The target is the ribonuclease VapC from Actinomycetes.

Target sequence: MTLIVDANVLVAVMNRKDKRHSEMQALLSARTDDFVVTPYVVAEVTYLLQKYAGAQAEIQFMEAVRDGVFREEFHPDDATRIIELMKQFASFPLGAADASVIAVAERLHVSDIATADQHFRAVRTAGLDYINVIP

Starting nanobody: EVQLVESGGGLVQPGGSLRLSCAASGFRFGMNDMSWVRQAPGKGLEWIGRITFLGDTDYNPSLQSLVTISRDNSKNTLYLQMNSLRAEDTATYYCARNDVEEPLIFDYWGQGTTVTVSS

Backbone model:
Amino acid sequence: MTLIVDANVLVAVMNRKDKRHSEMQALLSARTDDFVVTPYVVAEVTYLLQKYAGAQAEIQFMEAVRDGVFREEFHPDDATRIIELMKQFASFPLGAADASVIAVAERLHVSDIATADQHFRAVRTAGLDYINVIP
Amino acid sequence: EVQLVESGGGLVQPGGSLRLSCAASGFRFGMNDMSWVRQAPGKGLEWIGRITFLGDTDYNPSLQSLVTISRDNSKNTLYLQMNSLRAEDTATYYCARNDVEEPLIFDYWGQGTTVTVSS
């Protein structure tokens, strides 16, 4: 099974001082899925961790990516779908990192997305039967 | 199902060193804190130390100069390095998973590996 993981969950789980840290660690530790992240999410997470948690947390995150705790999923054609989604949801707006989560979910036929961002619940897409927002 | 399998025990001379391994499966090893615990013959359980899923360590103060805990998340393996071993370090050594919500509780244990320190 596969779980697409959004940046806000990753930042919380990698920063021990985040008020949702224990909740997000418990969320992910209970799953046996393959955890998938996009390069856009990785870039956003590294920026936020350096800014709010420090360089050590940023390094620990990249070590987790290197070690396969989070599998980075990339396809050059994703940019086309990301652009389409950003245009379709321009009124949110839907940022590129969030759009990448949806685009990869569609391409991999994955319905489960781990995010603390409630606006994902409002996203409807023809590329998936449904999106199951976790938690 | 969760499985923790310790290895690397055996007979070692006083003053020697030994590295124990724990192979983990059936759970998300990279998201869980892990501990080492030992039990000498006829004695109670003694906590050795913990390593968080982020790699930070916390040790029993009486043992901290003698042991080092490490992990390799790419191999789902926990390690215990022990140095300057003494007869009183003879024990069965257990790998244990810390509960996420109550970190002082161990929710899964291995079968243990026996270390004998003898001349």

All structures and binding effects here are computed rather than measured, so they may be mistaken.

## Step 1: A ring at position 31

In the binder's CDR1, G26 grazes target T32, while M31 rests against target L28, S29 and F70. What do G26T and M31F do together?

Predicted binding is about the same, so the starting design remains the incumbent, the best so far. T26 makes no lasting contact, while F31 also reaches target V13, F35 and V69. Losses elsewhere, including a hydrogen bond from binder R28 to target T32, may offset that extra packing.

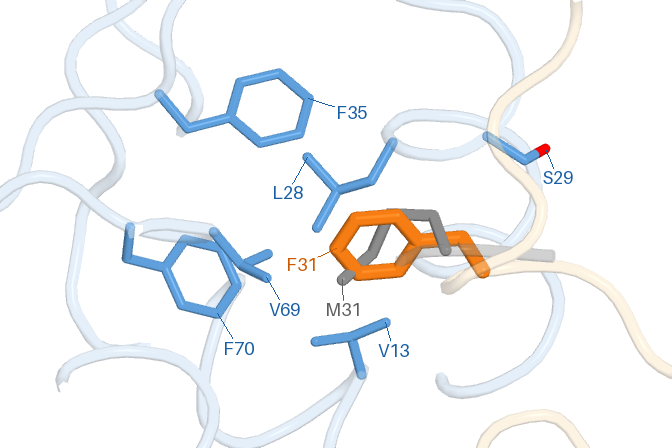
M31F, with the old side chain in gray, the new one in orange, and target V13, L28, S29, F35, V69 and F70 in blue. Only one of the repeated predictions is pictured each time, with dashes for its possible hydrogen bonds; the text counts only contacts that most of the models share.

## Step 2: Glutamine and tyrosine

How about G26Q and M31Y, which offers tyrosine to the methionine's largely nonpolar patch?

This variant is far less likely to bind, by the model, and is dropped. It has no reliable placement on the target, so contacts cannot explain why. Burying the tyrosine hydroxyl may be costly, though Q26 could also be responsible.

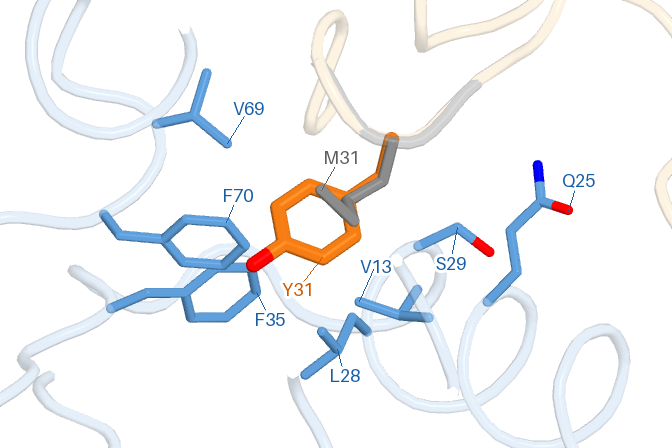
M31Y laid onto the earlier design's pose, near target Q25, L28, F35 and F70.

## Step 3: Leucine and glycine

Binder V100, in CDR3, leans on target Q25 and A26. What if V100G removes its side chain while M31L puts leucine beside target L28?

The binding prediction hardly moves, and the incumbent stays. L31 keeps methionine's partners and adds target V69, while G100 loses touch. Valine's packing seems dispensable, unless the leucine compensates for it.

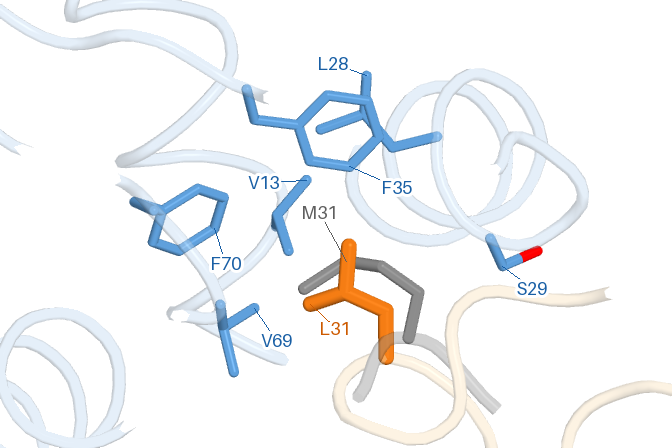
M31L among target L28, S29, V69 and F70.

## Step 4: Two charges

Binder T52, in CDR2, only brushes target R16, and P103, in CDR3, has no regular partner. What comes of T52D and P103K?

The pair is predicted to improve binding and enters the incumbent. D52 forms a salt bridge with target R16, and K103 hydrogen-bonds to target Q25. Binder D33 also bonds to that glutamine, and binder D56 settles against the arginine. Both mutations supply complementary polar groups, so either could drive the gain.

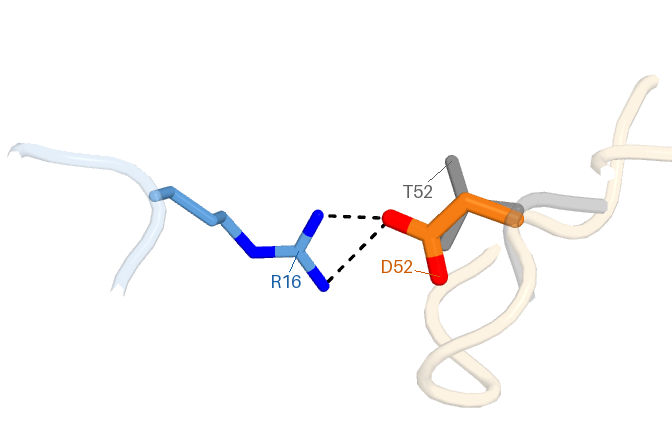
T52D beside target R16.

## Step 5: Asparagine and proline

Binder R28 touches target F35 and hydrogen-bonds to the backbone of target D33, while binder V100 still meets target Q25 and A26. How do R28N and V100P fare?

By the model, binding becomes more likely, and both mutations carry forward. N28 stays against target F35, and P100 lies on target A26 and S29. The contacts show no obvious gain, but proline may stiffen CDR3 in a useful shape, or the shorter asparagine may cost less to hold still.

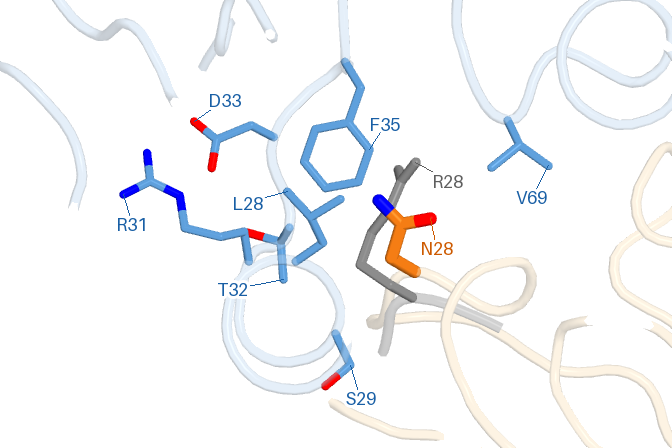
R28N near target R31, T32, D33 and F35.

## Step 6: Tryptophan and serine

Binder D33 hydrogen-bonds to target Q25, whereas G55 has no persistent contact. What happens with D33W and G55S?

Predicted binding is essentially unchanged, and neither mutation is kept. W33 only skims target Q25, and S55 finds no partner. New contacts, including a bond from binder N32 to the backbone of target S29, may make up for the lost hydrogen bond.

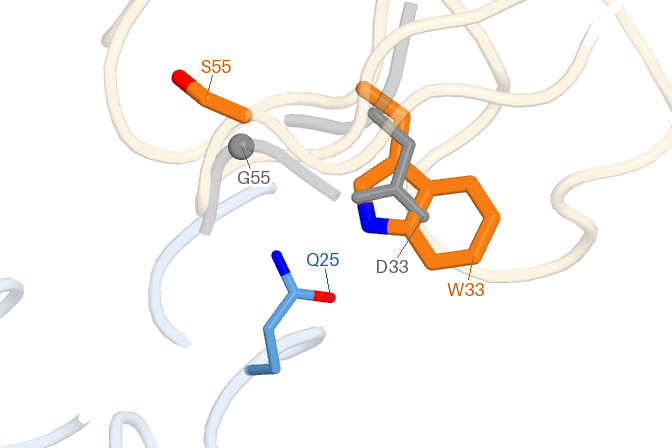
D33W and G55S, shown with target Q25.

## Step 7: Hydroxyls in CDR3

Binder P100 sits on target A26 and S29, and K103 bonds to target Q25. What is the effect of P100S with K103Y?

These mutations are predicted to impair binding and are discarded. S100 just grazes target S29, and Y103 holds no contact. Losing the proline's packing, the lysine's bond or both probably loosens CDR3's hold on the target helix.

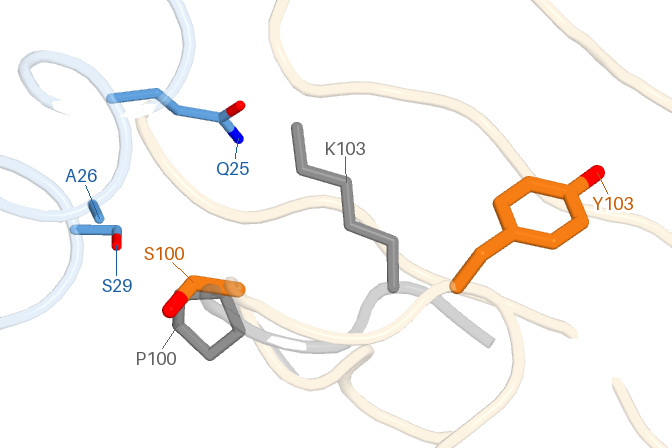
P100S and K103Y with target Q25, A26 and S29.

## Step 8: Changes in two loops

Binder M31 nestles against target L28, S29, V69 and F70, binder D33 bonds to target Q25, and F106 has no stable target contact. Where do M31L, D33Y and F106P lead?

The model makes this design much less likely to bind, so the incumbent stands. L31 trades target F70 for F35, and Y33 loses the hydrogen bond. P106 stays off the target but might distort the base of CDR3. Similar changes at 31 and 33 are tolerated in steps 3 and 6, which casts suspicion on the proline without isolating it.

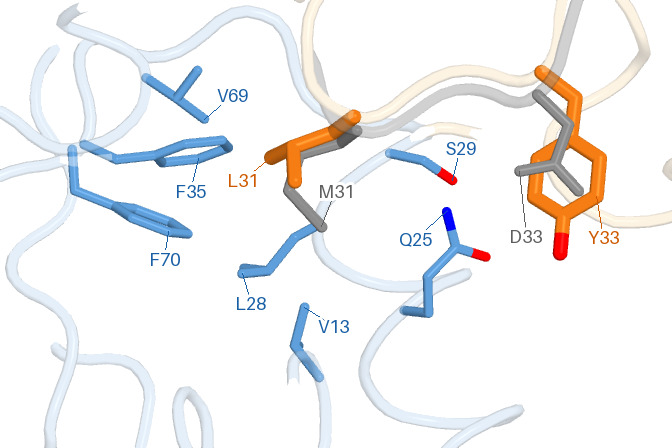
M31L and D33Y near target Q25, L28, F35 and F70.

## Step 9: Close relatives in CDR2

Binder D52 pairs with target R16, while L54 touches target M14 and R16 and bonds through its backbone to target Q60. Do D52E and L54I make a difference?

Binding is predicted to suffer, and the pair is set aside. E52 keeps the salt bridge, but I54 now lies against target M14 and Q60, and both it and binder D56 lose their packing with target R16. Shape around the arginine appears to matter alongside charge.

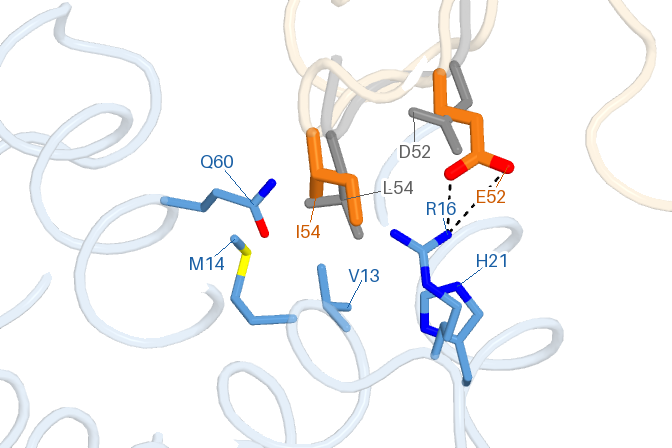
L54I and D52E near target M14, R16 and Q60.

## Step 10: Branched side chains

What if M31L, in the patch around target L28 and F70, accompanies P100V, which replaces the proline on target A26 and S29?

The predicted impairment is large, and the incumbent holds. L31 again swaps target F70 for F35, V100 reaches only target A26, and binder K103 loses its bond to target Q25. Proline may help position that lysine, though the leucine could share the blame.

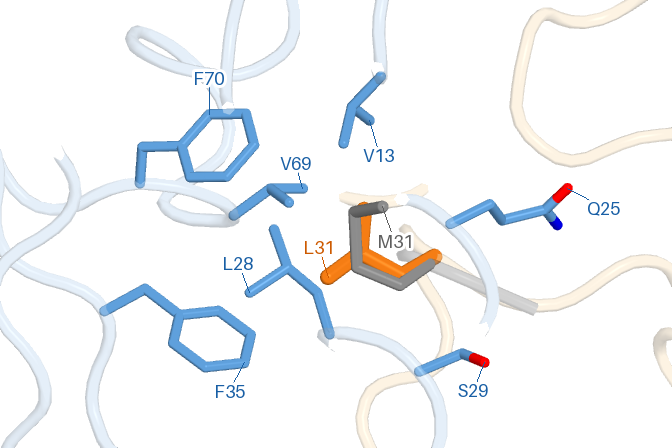
M31L with target Q25, L28, F35, V69 and F70.

## Step 11: Moving the acid

Binder D52 supplies a salt bridge to target R16, and L54 covers target M14 and R16. What follows when D52W and L54E shift the negative charge along the loop?

Binding becomes far less likely, by the model, and neither mutation survives. W52 leans on target R16 and E54 takes over the salt bridge, but leaves target M14. Binder F53 also trades target H21 for M14. A relocated ion pair apparently cannot replace the original arrangement of acid and nonpolar side chain.

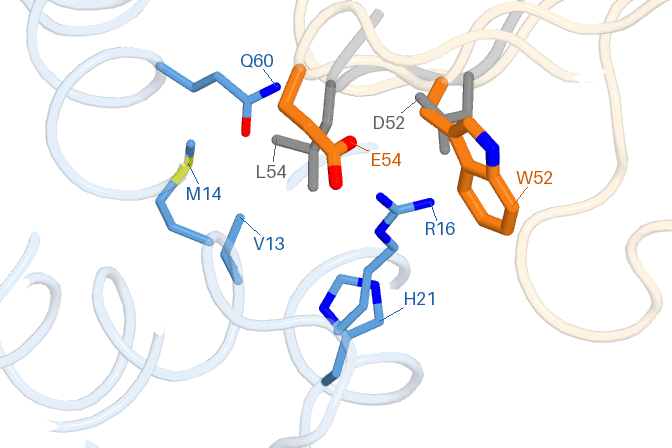
L54E and D52W among target M14, R16, H21 and Q60.

## Step 12: Charges in CDR3

With binder P100 against target A26 and S29, and K103 bonded to target Q25, how does the design respond to P100E and K103R?

It is less likely to bind, by the model, and is not kept. Neither new residue maintains a target contact. Arginine preserves the positive charge, so charge alone at 103 seems insufficient, at least without the proline.

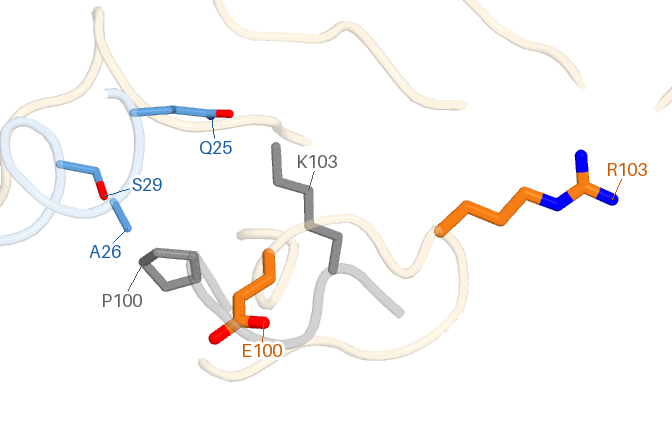
P100E and K103R, shown with target Q25, A26 and S29.

## Step 13: Exchanging polarity

Binder D33 bonds to target Q25, and L54 lies over target M14 and R16. What results from D33M and L54T?

They are predicted to impair binding severely, leaving the incumbent in place. No dependable bound structure emerges, so there are no contacts to interpret. Removing a hydrogen-bond partner while shrinking a nonpolar contact is one plausible cause.

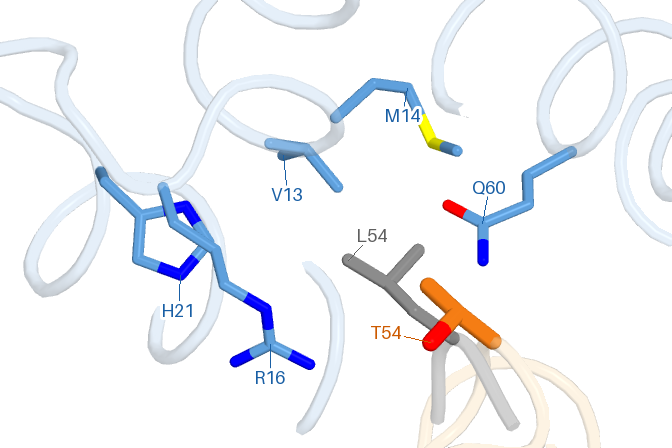
L54T with target M14, R16 and Q60.

## Step 14: Histidine and two conservative swaps

Binder N32 lightly touches target Q25 and S29, while E102 and I105 have no consistent partners. What do N32H, E102D and I105L bring?

Together they are predicted to improve binding, and all three join the incumbent. H32 presses against target S29 and hydrogen-bonds to its backbone. D102 and L105 remain out of contact. Histidine offers the most visible explanation, but the other two could act through the shape of CDR3.

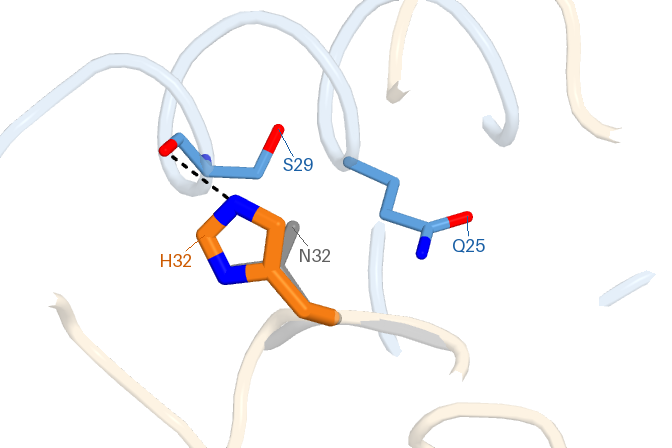
N32H beside target Q25 and S29.

## Step 15: Replacing two acids

Binder D33 still bonds to target Q25, and E101 grazes target A26. How do D33W and E101Q play out?

The model finds binding less likely, so both are dropped. W33 scarcely reaches target Q25, binder M31 stops packing against that glutamine, and Q101 has no firm contact. Since D33W is tolerated in step 6, its cost may depend on its neighbors, or E101Q may be at fault.

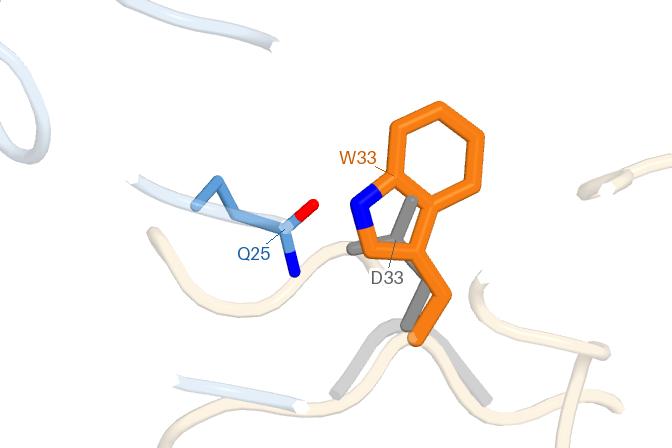
D33W beside target Q25.

## Step 16: Two serines

Binder D33 and D52 engage target Q25 and R16, respectively. What happens when D33S and D52S make both small and neutral?

Predicted binding falls sharply, and the incumbent remains. Neither serine keeps a contact. Binder D56 also comes away from target R16, and binder K103 loses its bond to target Q25. Serine probably lacks the reach and charge to sustain these networks, though the two effects cannot be separated.

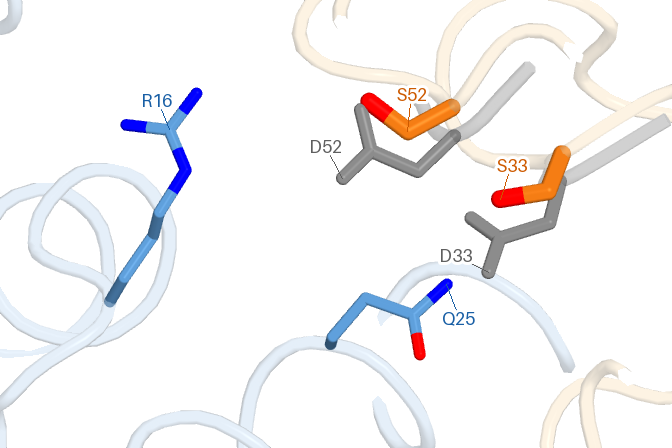
D33S and D52S with target R16 and Q25.

## Step 17: Lysine, isoleucine and valine

Binder N28 now bonds to the backbones of target R31 and D33. Binder M31 meets target Q25, L28, S29 and F35, and P100 brushes target S29. What about N28K, M31I and P100V?

The combination is predicted to impair binding and is left behind. K28 loses the bond to target R31. I31 gains a backbone bond to target S29 but gives up packing with target Q25 and F35, while V100 touches target A26 and S29. Isoleucine's shorter reach, the missing bond and the loss of proline could each contribute.

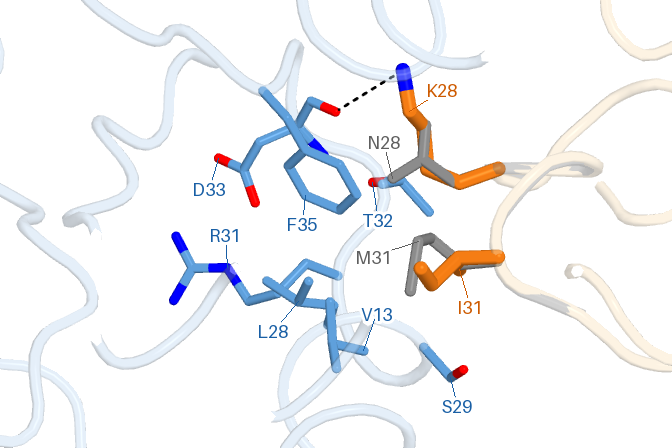
M31I and N28K near target L28, S29, R31, D33 and F35.

## What the predictions favor

The best design is the incumbent from step 14, carrying R28N, N32H, T52D, V100P, E102D, P103K and I105L. By the model, it is far more likely to bind than the starting nanobody, with moderate confidence in its interface.

Its sequence: EVQLVESGGGLVQPGGSLRLSCAASGFNFGMHDMSWVRQAPGKGLEWIGRIDFLGDTDYNPSLQSLVTISRDNSKNTLYLQMNSLRAEDTATYYCARNDPEDKLLFDYWGQGTTVTVSS

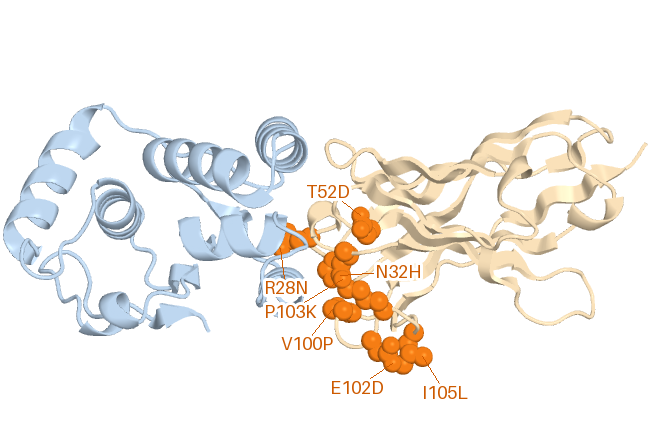
The whole final complex, with the target pale blue, the binder pale orange and side chains that differ from the start as orange spheres.

The predictions favor polar partners for target R16 and Q25. Binder aspartates at 52 and 56 pair with the arginine, while binder D33, K103 and the backbone of M31 hydrogen-bond to the glutamine. Asparagine at 28 and histidine at 32 add bonds to the target's backbone.

Nonpolar packing completes the interface. Binder F53 sits against target V13, H21 and Q25, and leucine at 54 covers target M14 and R16. Methionine at 31 suits the patch around target L28 and F35, although phenylalanine and leucine are tolerated in the starting design. Proline is favored at 100, perhaps for loop shape.

Because every mutation comes with others, the cautions apply to combinations. Predicted binding drops in variants that replace D52 or L54, exchange P100 or K103, or put tyrosine at 31 or proline at 106. Bulky residues at binder position 33 bring no predicted gain, and keeping a salt bridge to target R16 does not appear to be enough when the packing around it changes.